Engineer: The target is a DUF1330 domain-containing protein from unclassified Pelagibacteraceae.

Target sequence: MKKSKSKVQNMKKGYLIVRINISDTELFKQYPPLSTKAVEKFGGKYLIRGGTFEVVEGKWPAERTTVVEFESFDKAKEFYNSLEYNEAKKVRQESADTDFILIEGY

Starting minibinder: SEEEANKAKQAFFLALFEQQSAEYKAELAKEGKGLNKEQAKVFAKLVKEIGESLVKAINGVTPDESEDILQLFMLDLKKKTKALQ

Predicted starting complex, target first:
Amino acid sequence: MKKSKSKVQNMKKGYLIVRINISDTELFKQYPPLSTKAVEKFGGKYLIRGGTFEVVEGKWPAERTTVVEFESFDKAKEFYNSLEYNEAKKVRQESADTDFILIEGY
Amino acid sequence: SEEEANKAKQAFFLALFEQQSAEYKAELAKEGKGLNKEQAKVFAKLVKEIGESLVKAINGVTPDESEDILQLFMLDLKKKTKALQ
């Protein structure tokens, strides 16, 4: 059933922000094609994918950082909980330690 | 042709991988973490083996996706190199 949120104007974007530390590199190599397919099905757009970064203050314990933008926070939640992402999710969880958040944009 | 473009892409990314691998090795030396003689032999073998896997992994893949795969394979090399030390 579709939510009735289609009436809301000025919908804030939804984001996933993921810090990834790979424990099984060979298995993890299978993840990007699967995650790309699922992200695209839900209209997601990769803004950052393993980009070079520098910690200028504090700590950011990650080998890779990924940021994906969705049309809304609800859409990001739909993606994460979808059957389409499920296979990718299992591969990622088995091959990497991640801090994975969904967050509403400004 | 598509086959010629794919082969050129594979050669380009392999060369880029080899360049980045050499830069990484040089950076280790500048930081006082240079590889000893035996470690350098293993490193060369890793570069060859991971590079061969990279060529296969990007077969028929877009340039943008190939760049992400390159960075994953560089990460693999770095992790295996740190394990030598």

Analyst: All structures and binding changes discussed here are computational predictions, not experimental observations.

Engineer: The first round is E65→D in the binder's third helix, where E65 only grazes target T36. What happens?

Analyst: It performs about level with the start in silico, so the start remains the running best. D65 rests against target T36, hydrogen-bonds to it and forms a salt bridge with R49. Binder I69 also gains contact with target P32 and P33, and binder K79 packs against target E63. These additions don't explain the unchanged result.

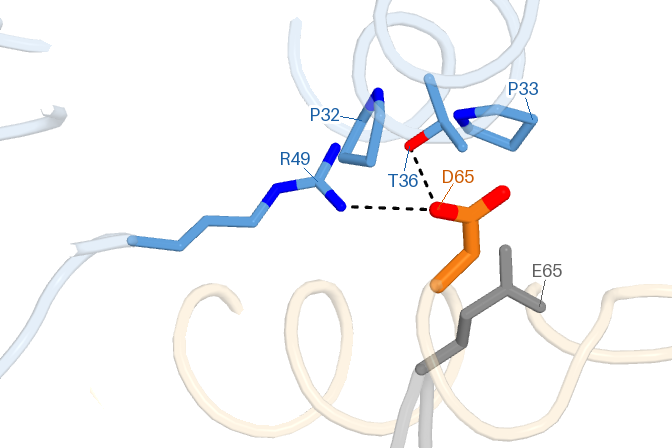
E65→D, with the old side chain gray, the new one orange, and target P32, P33, T36 and R49 blue. Each close-up shows one of several predicted models, with close polar atoms joined by dashes; only those that persist from model to model count as bonds in the text.

Engineer: On the same helix, L72 sits against target F28 and R64. What about L72→W?

Analyst: That underperforms the running best by a wide margin in silico, with no reliable bound arrangement. Tryptophan's double ring may be too bulky for the space between those residues.

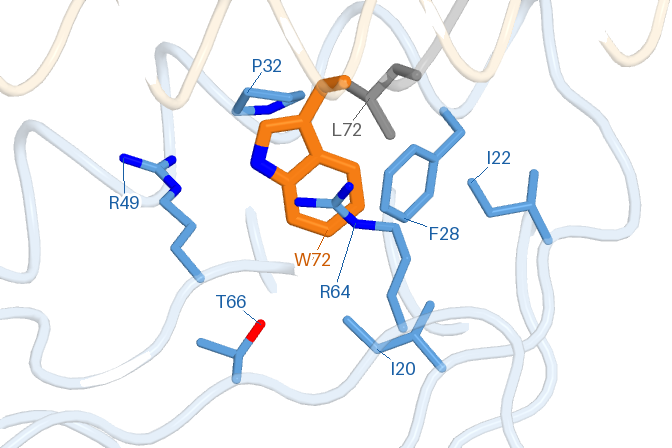
L72→W among target F28, P32, R49 and R64.

Engineer: And L72→F, at that same contact with F28 and R64?

Analyst: It also underperforms badly in silico, and its placement is uncertain. Phenylalanine is hydrophobic like leucine, so the trouble is probably its larger, flat, rigid ring.

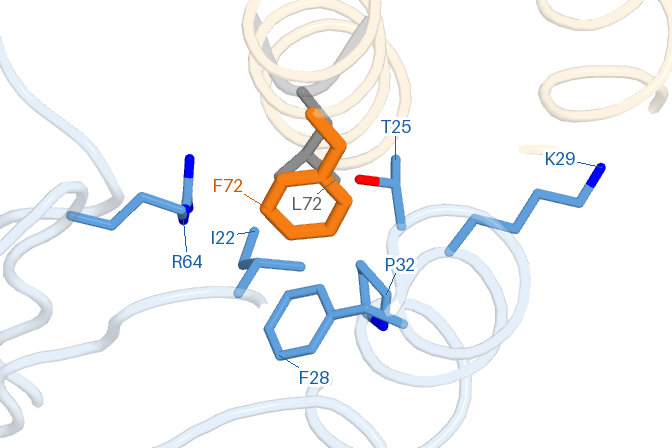
L72→F beside target F28, K29, P32 and R64.

Engineer: Binder D76 touches target T25 and forms a salt bridge with K29, but lies near the negative E26. How does D76→Q fare?

Analyst: In silico it heavily underperforms. There is no dependable structure to read contacts from, but removing the repulsion with E26 is evidently not enough. Aspartate's short reach or its charge may matter here.

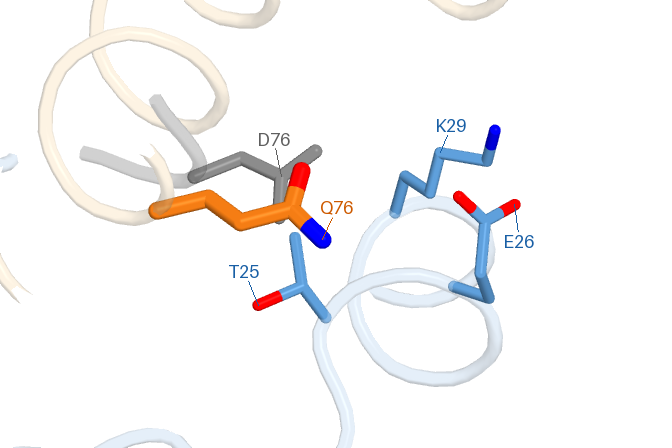
D76→Q near target T25, E26 and K29.

Engineer: Next come F73→W, D76→Q and K79→R together. Binder F73 leans on target K29, D76 meets T25 and K29, and K79 pairs with target E63 while hydrogen-bonding to the backbone of I22. What is the result?

Analyst: The trio greatly underperforms in silico, leaving its contacts unresolved. D76→Q is already costly alone, so this says little about the other two.

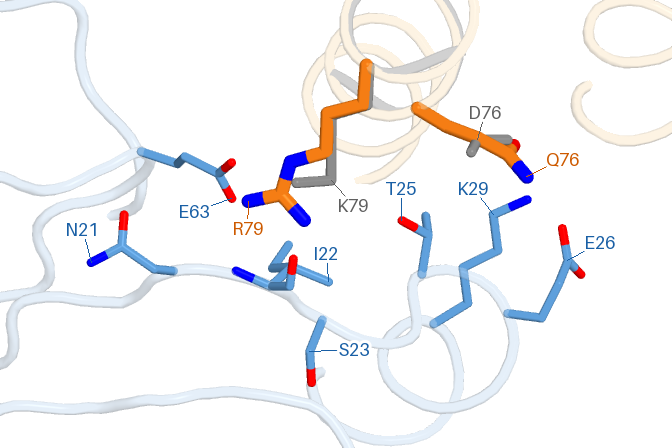
K79→R and D76→Q, overlaid on the earlier design's pose, with target I22, T25, E26, K29 and E63.

Engineer: What about K79→R alone, replacing the lysine that reaches target I22 and E63?

Analyst: It underperforms in silico, though less severely, and cannot be placed reliably. The positive charge is preserved, which suggests geometry matters: arginine's broad tip may not meet both the backbone and E63 as lysine's compact amine does.

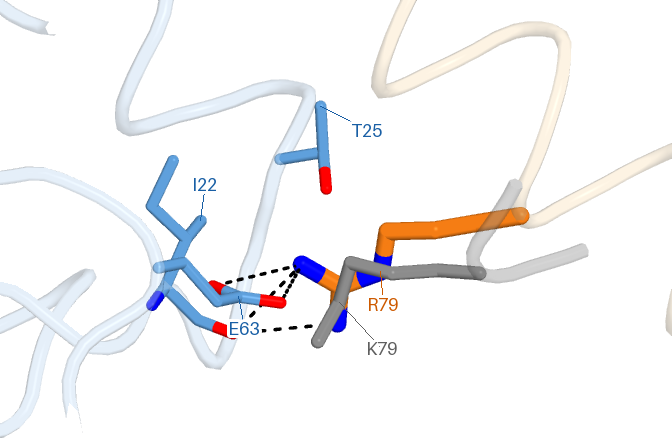
K79→R with target I22, T25 and E63.

Engineer: The next round combines E65→K, L75→Y and D76→E. Binder E65 brushes target T36, L75 lies against target E63 and R64, and D76 contacts T25 and K29. How does it compare?

Analyst: It underperforms sharply in silico, with no trustworthy pose. Lysine could be repelled by target R49, and the two larger side chains could crowd the interface, but their effects can't be separated.

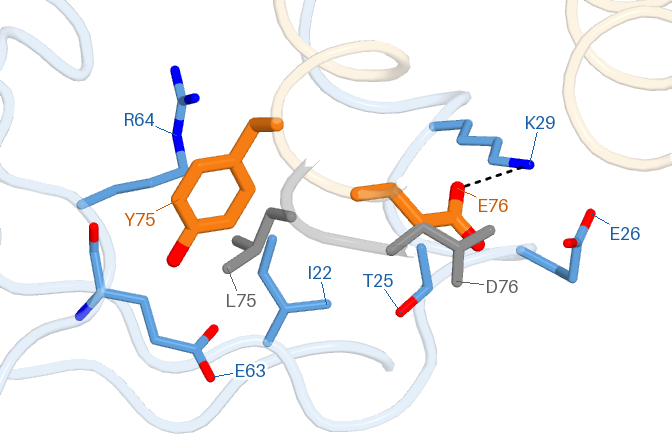
D76→E and L75→Y near target T25, K29, E63 and R64.

Engineer: What of F73→S, L75→V and K79→A? The old residues contact target K29, the E63 and R64 pair, and I22 and E63, respectively.

Analyst: This set substantially underperforms in silico, and how it would dock is unclear. Alanine cannot make lysine's salt bridge or side-chain hydrogen bond, a plausible cost, though no substitution is isolated here.

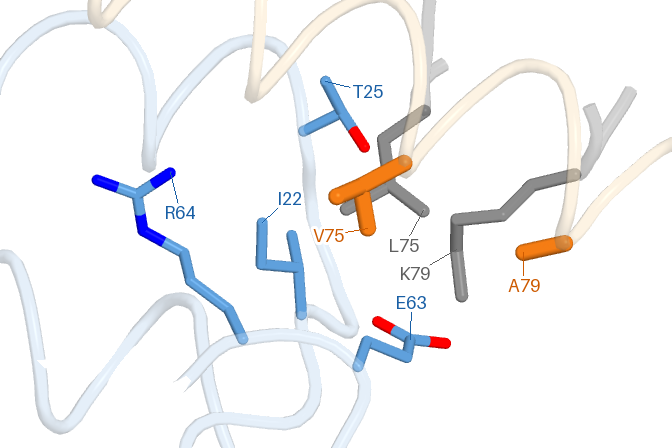
K79→A and L75→V with target I22, T25, E63 and R64.

Engineer: And L75→V by itself, where leucine meets target E63 and R64?

Analyst: That alone is enough to underperform severely in silico. No clear pose emerges, but the shorter valine may fail to reach the carbon stretches of those charged side chains.

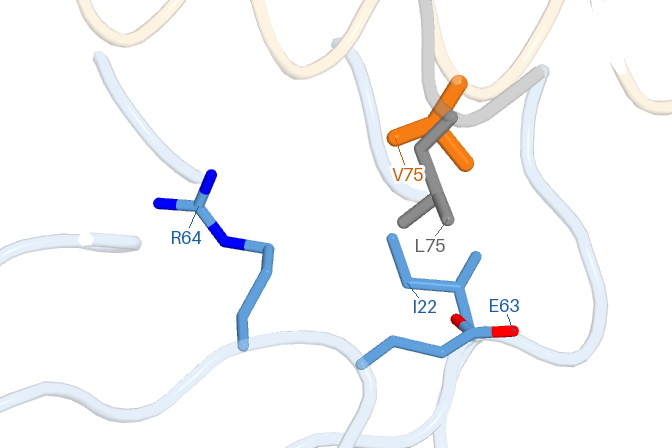
L75→V beside target I22, E63 and R64.

Engineer: Now take E65→L, L72→E and D76→N. Binder E65 skims target T36, L72 contacts F28 and R64, and D76 meets T25 and K29. What is predicted?

Analyst: The variant strongly underperforms in silico and has no settled placement. Burying a charge against target F28 is one possible cause, but the other substitutions may contribute.

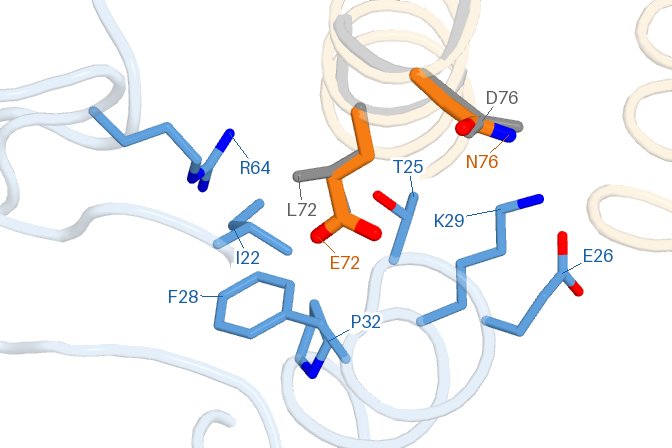
L72→E and D76→N, superimposed on the earlier design's pose, with target T25, F28, K29 and R64.

Engineer: How about L72→M, F73→W and D76→L? Those positions touch target F28 and R64, K29, and T25 and K29, in turn.

Analyst: Together they underperform by a large margin in silico. All three side chains grow longer or bulkier, so crowding is conceivable, but without a credible complex the cause stays open.

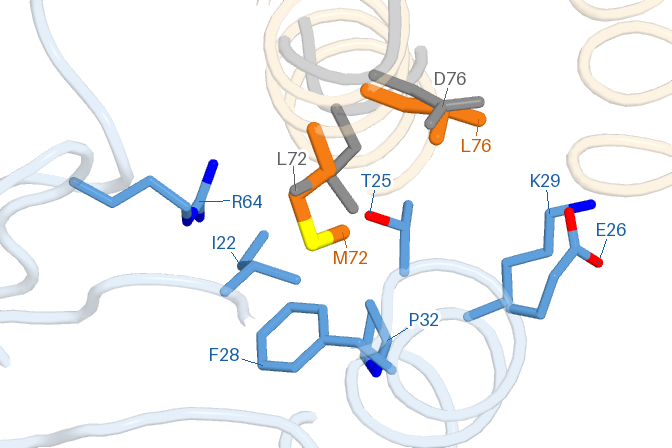
L72→M and D76→L among target T25, F28, K29 and R64.

Engineer: Back at binder L75, which rests on target E63 and R64, what does L75→E do?

Analyst: In silico it underperforms badly, with contacts too uncertain to describe. Glutamate might pair with R64, but it would also put a negative charge beside E63 and give up hydrophobic surface.

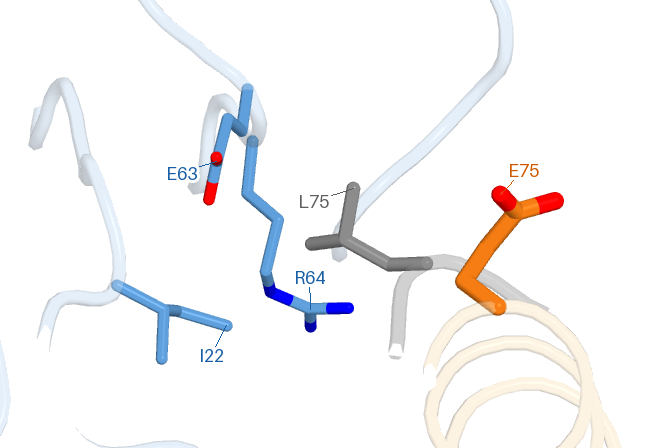
L75→E with target I22, E63 and R64.

Engineer: And L75→Q, at the same contact with E63 and R64?

Analyst: It too greatly underperforms in silico and lacks a reliable pose. Glutamine is neutral, so repulsion can't be the whole explanation. Taken with valine and glutamate, it suggests this position needs both leucine's reach and its nonpolar character. The start is still the running best.

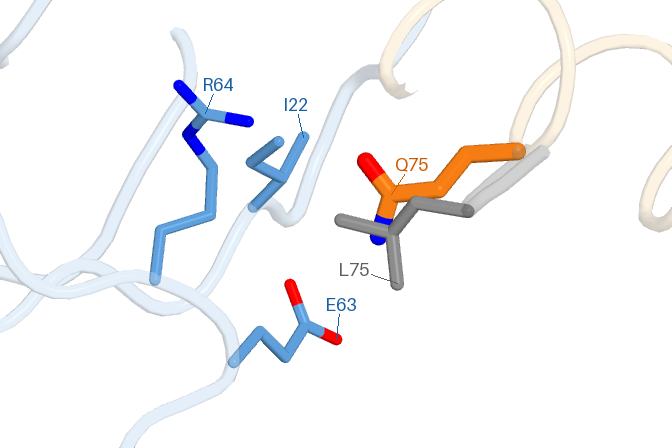
L75→Q near target I22, E63 and R64.

Engineer: What happens with F73→S alone, replacing the ring that lies against target K29?

Analyst: It far outperforms the start in silico and becomes the running best. S73 hardly reaches K29, but the binder's second helix joins in: S53 hydrogen-bonds to target E26 and K29, and A57 nestles against K29. Removing the ring probably makes room for this. Binder D76 loses its salt bridge to K29, so that pairing appears dispensable here.

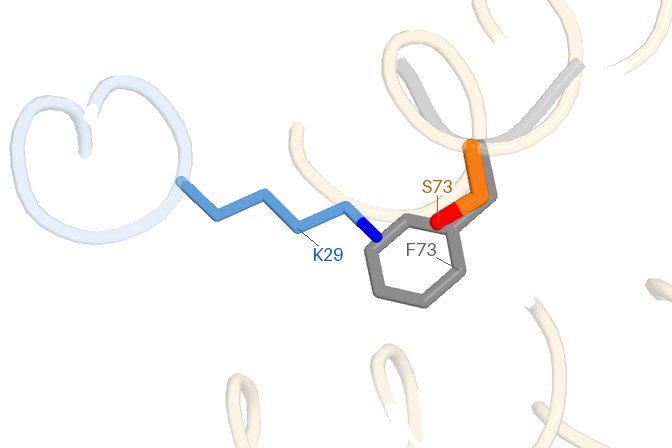
F73→S beside target K29.

Engineer: With S73 in place, binder E65 contacts target P33 and T36 and hydrogen-bonds to T36. How does E65→D fare in this setting?

Analyst: It strongly outperforms the running best in silico and is carried forward. D65 keeps those contacts and adds a salt bridge to target R49. That bridge also appears in the first round without benefit, so its value may depend on how the binder sits once F73 is replaced.

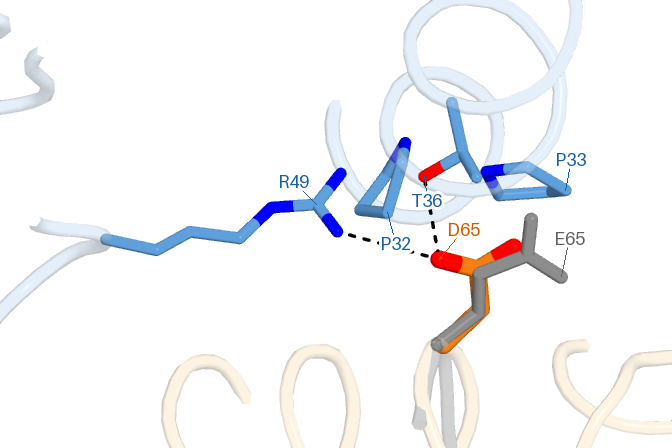
E65→D with target P32, P33, T36 and R49.

Engineer: On that design come Q19→K, L72→I and K78→Q. Binder L72 now touches target F28, K29, P32 and R64, while Q19 in the binder's first helix and K78 in its third make no lasting target contact. What follows?

Analyst: The combination outperforms the running best in silico, and all three are kept. I72 retains F28, P32 and R64 but loses K29, while K19 and Q78 still lack steady contact. Isoleucine may fit the site more neatly, but the contacts don't establish that, and no single substitution can take the credit.

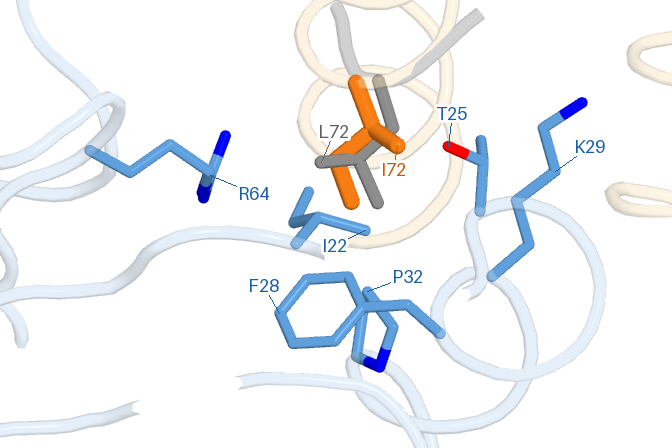
L72→I among target F28, K29, P32 and R64.

Engineer: Which design ranks highest overall?

Analyst: The one carrying Q19→K, E65→D, L72→I, F73→S and K78→Q. It far outperforms the start in silico, and its interface is predicted with confidence.

Its sequence: SEEEANKAKQAFFLALFEKQSAEYKAELAKEGKGLNKEQAKVFAKLVKEIGESLVKAINGVTPDDSEDILQISMLDLQKKTKALQ

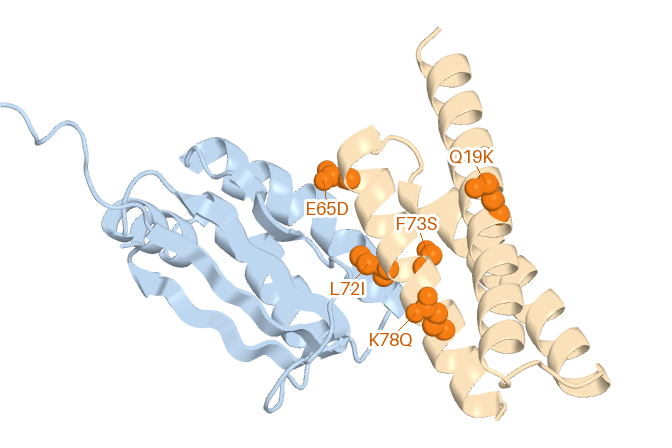
The whole final complex, with the target pale blue, the binder pale orange and side chains that differ from the start as orange spheres.

Engineer: So what does this target want from a binder?

Analyst: The predictions favor a helix with an aliphatic center and charged flanks. In the center, binder I69 meets target K29 and P32, I72 meets F28, P32 and R64, and L75 lies across E63 and R64. On one flank, binder D65 and D68 pair with target R49, with D65 also hydrogen-bonding to T36 and D68 also pairing with R64. On the other, binder K79 engages target E63 and the I22 backbone, and D76 rests on T25.

They also favor a small residue, serine, at binder position 73, alongside contacts from binder S53 to target E26 and K29, A57 to K29, and loop residue V61 to target P33. They disfavor aromatic rings at 72, shorter or polar replacements at 75, glutamine at 76 and arginine at 79. Those penalties come from the starting design, and as E65→D shows, a substitution's predicted value can change with its surroundings.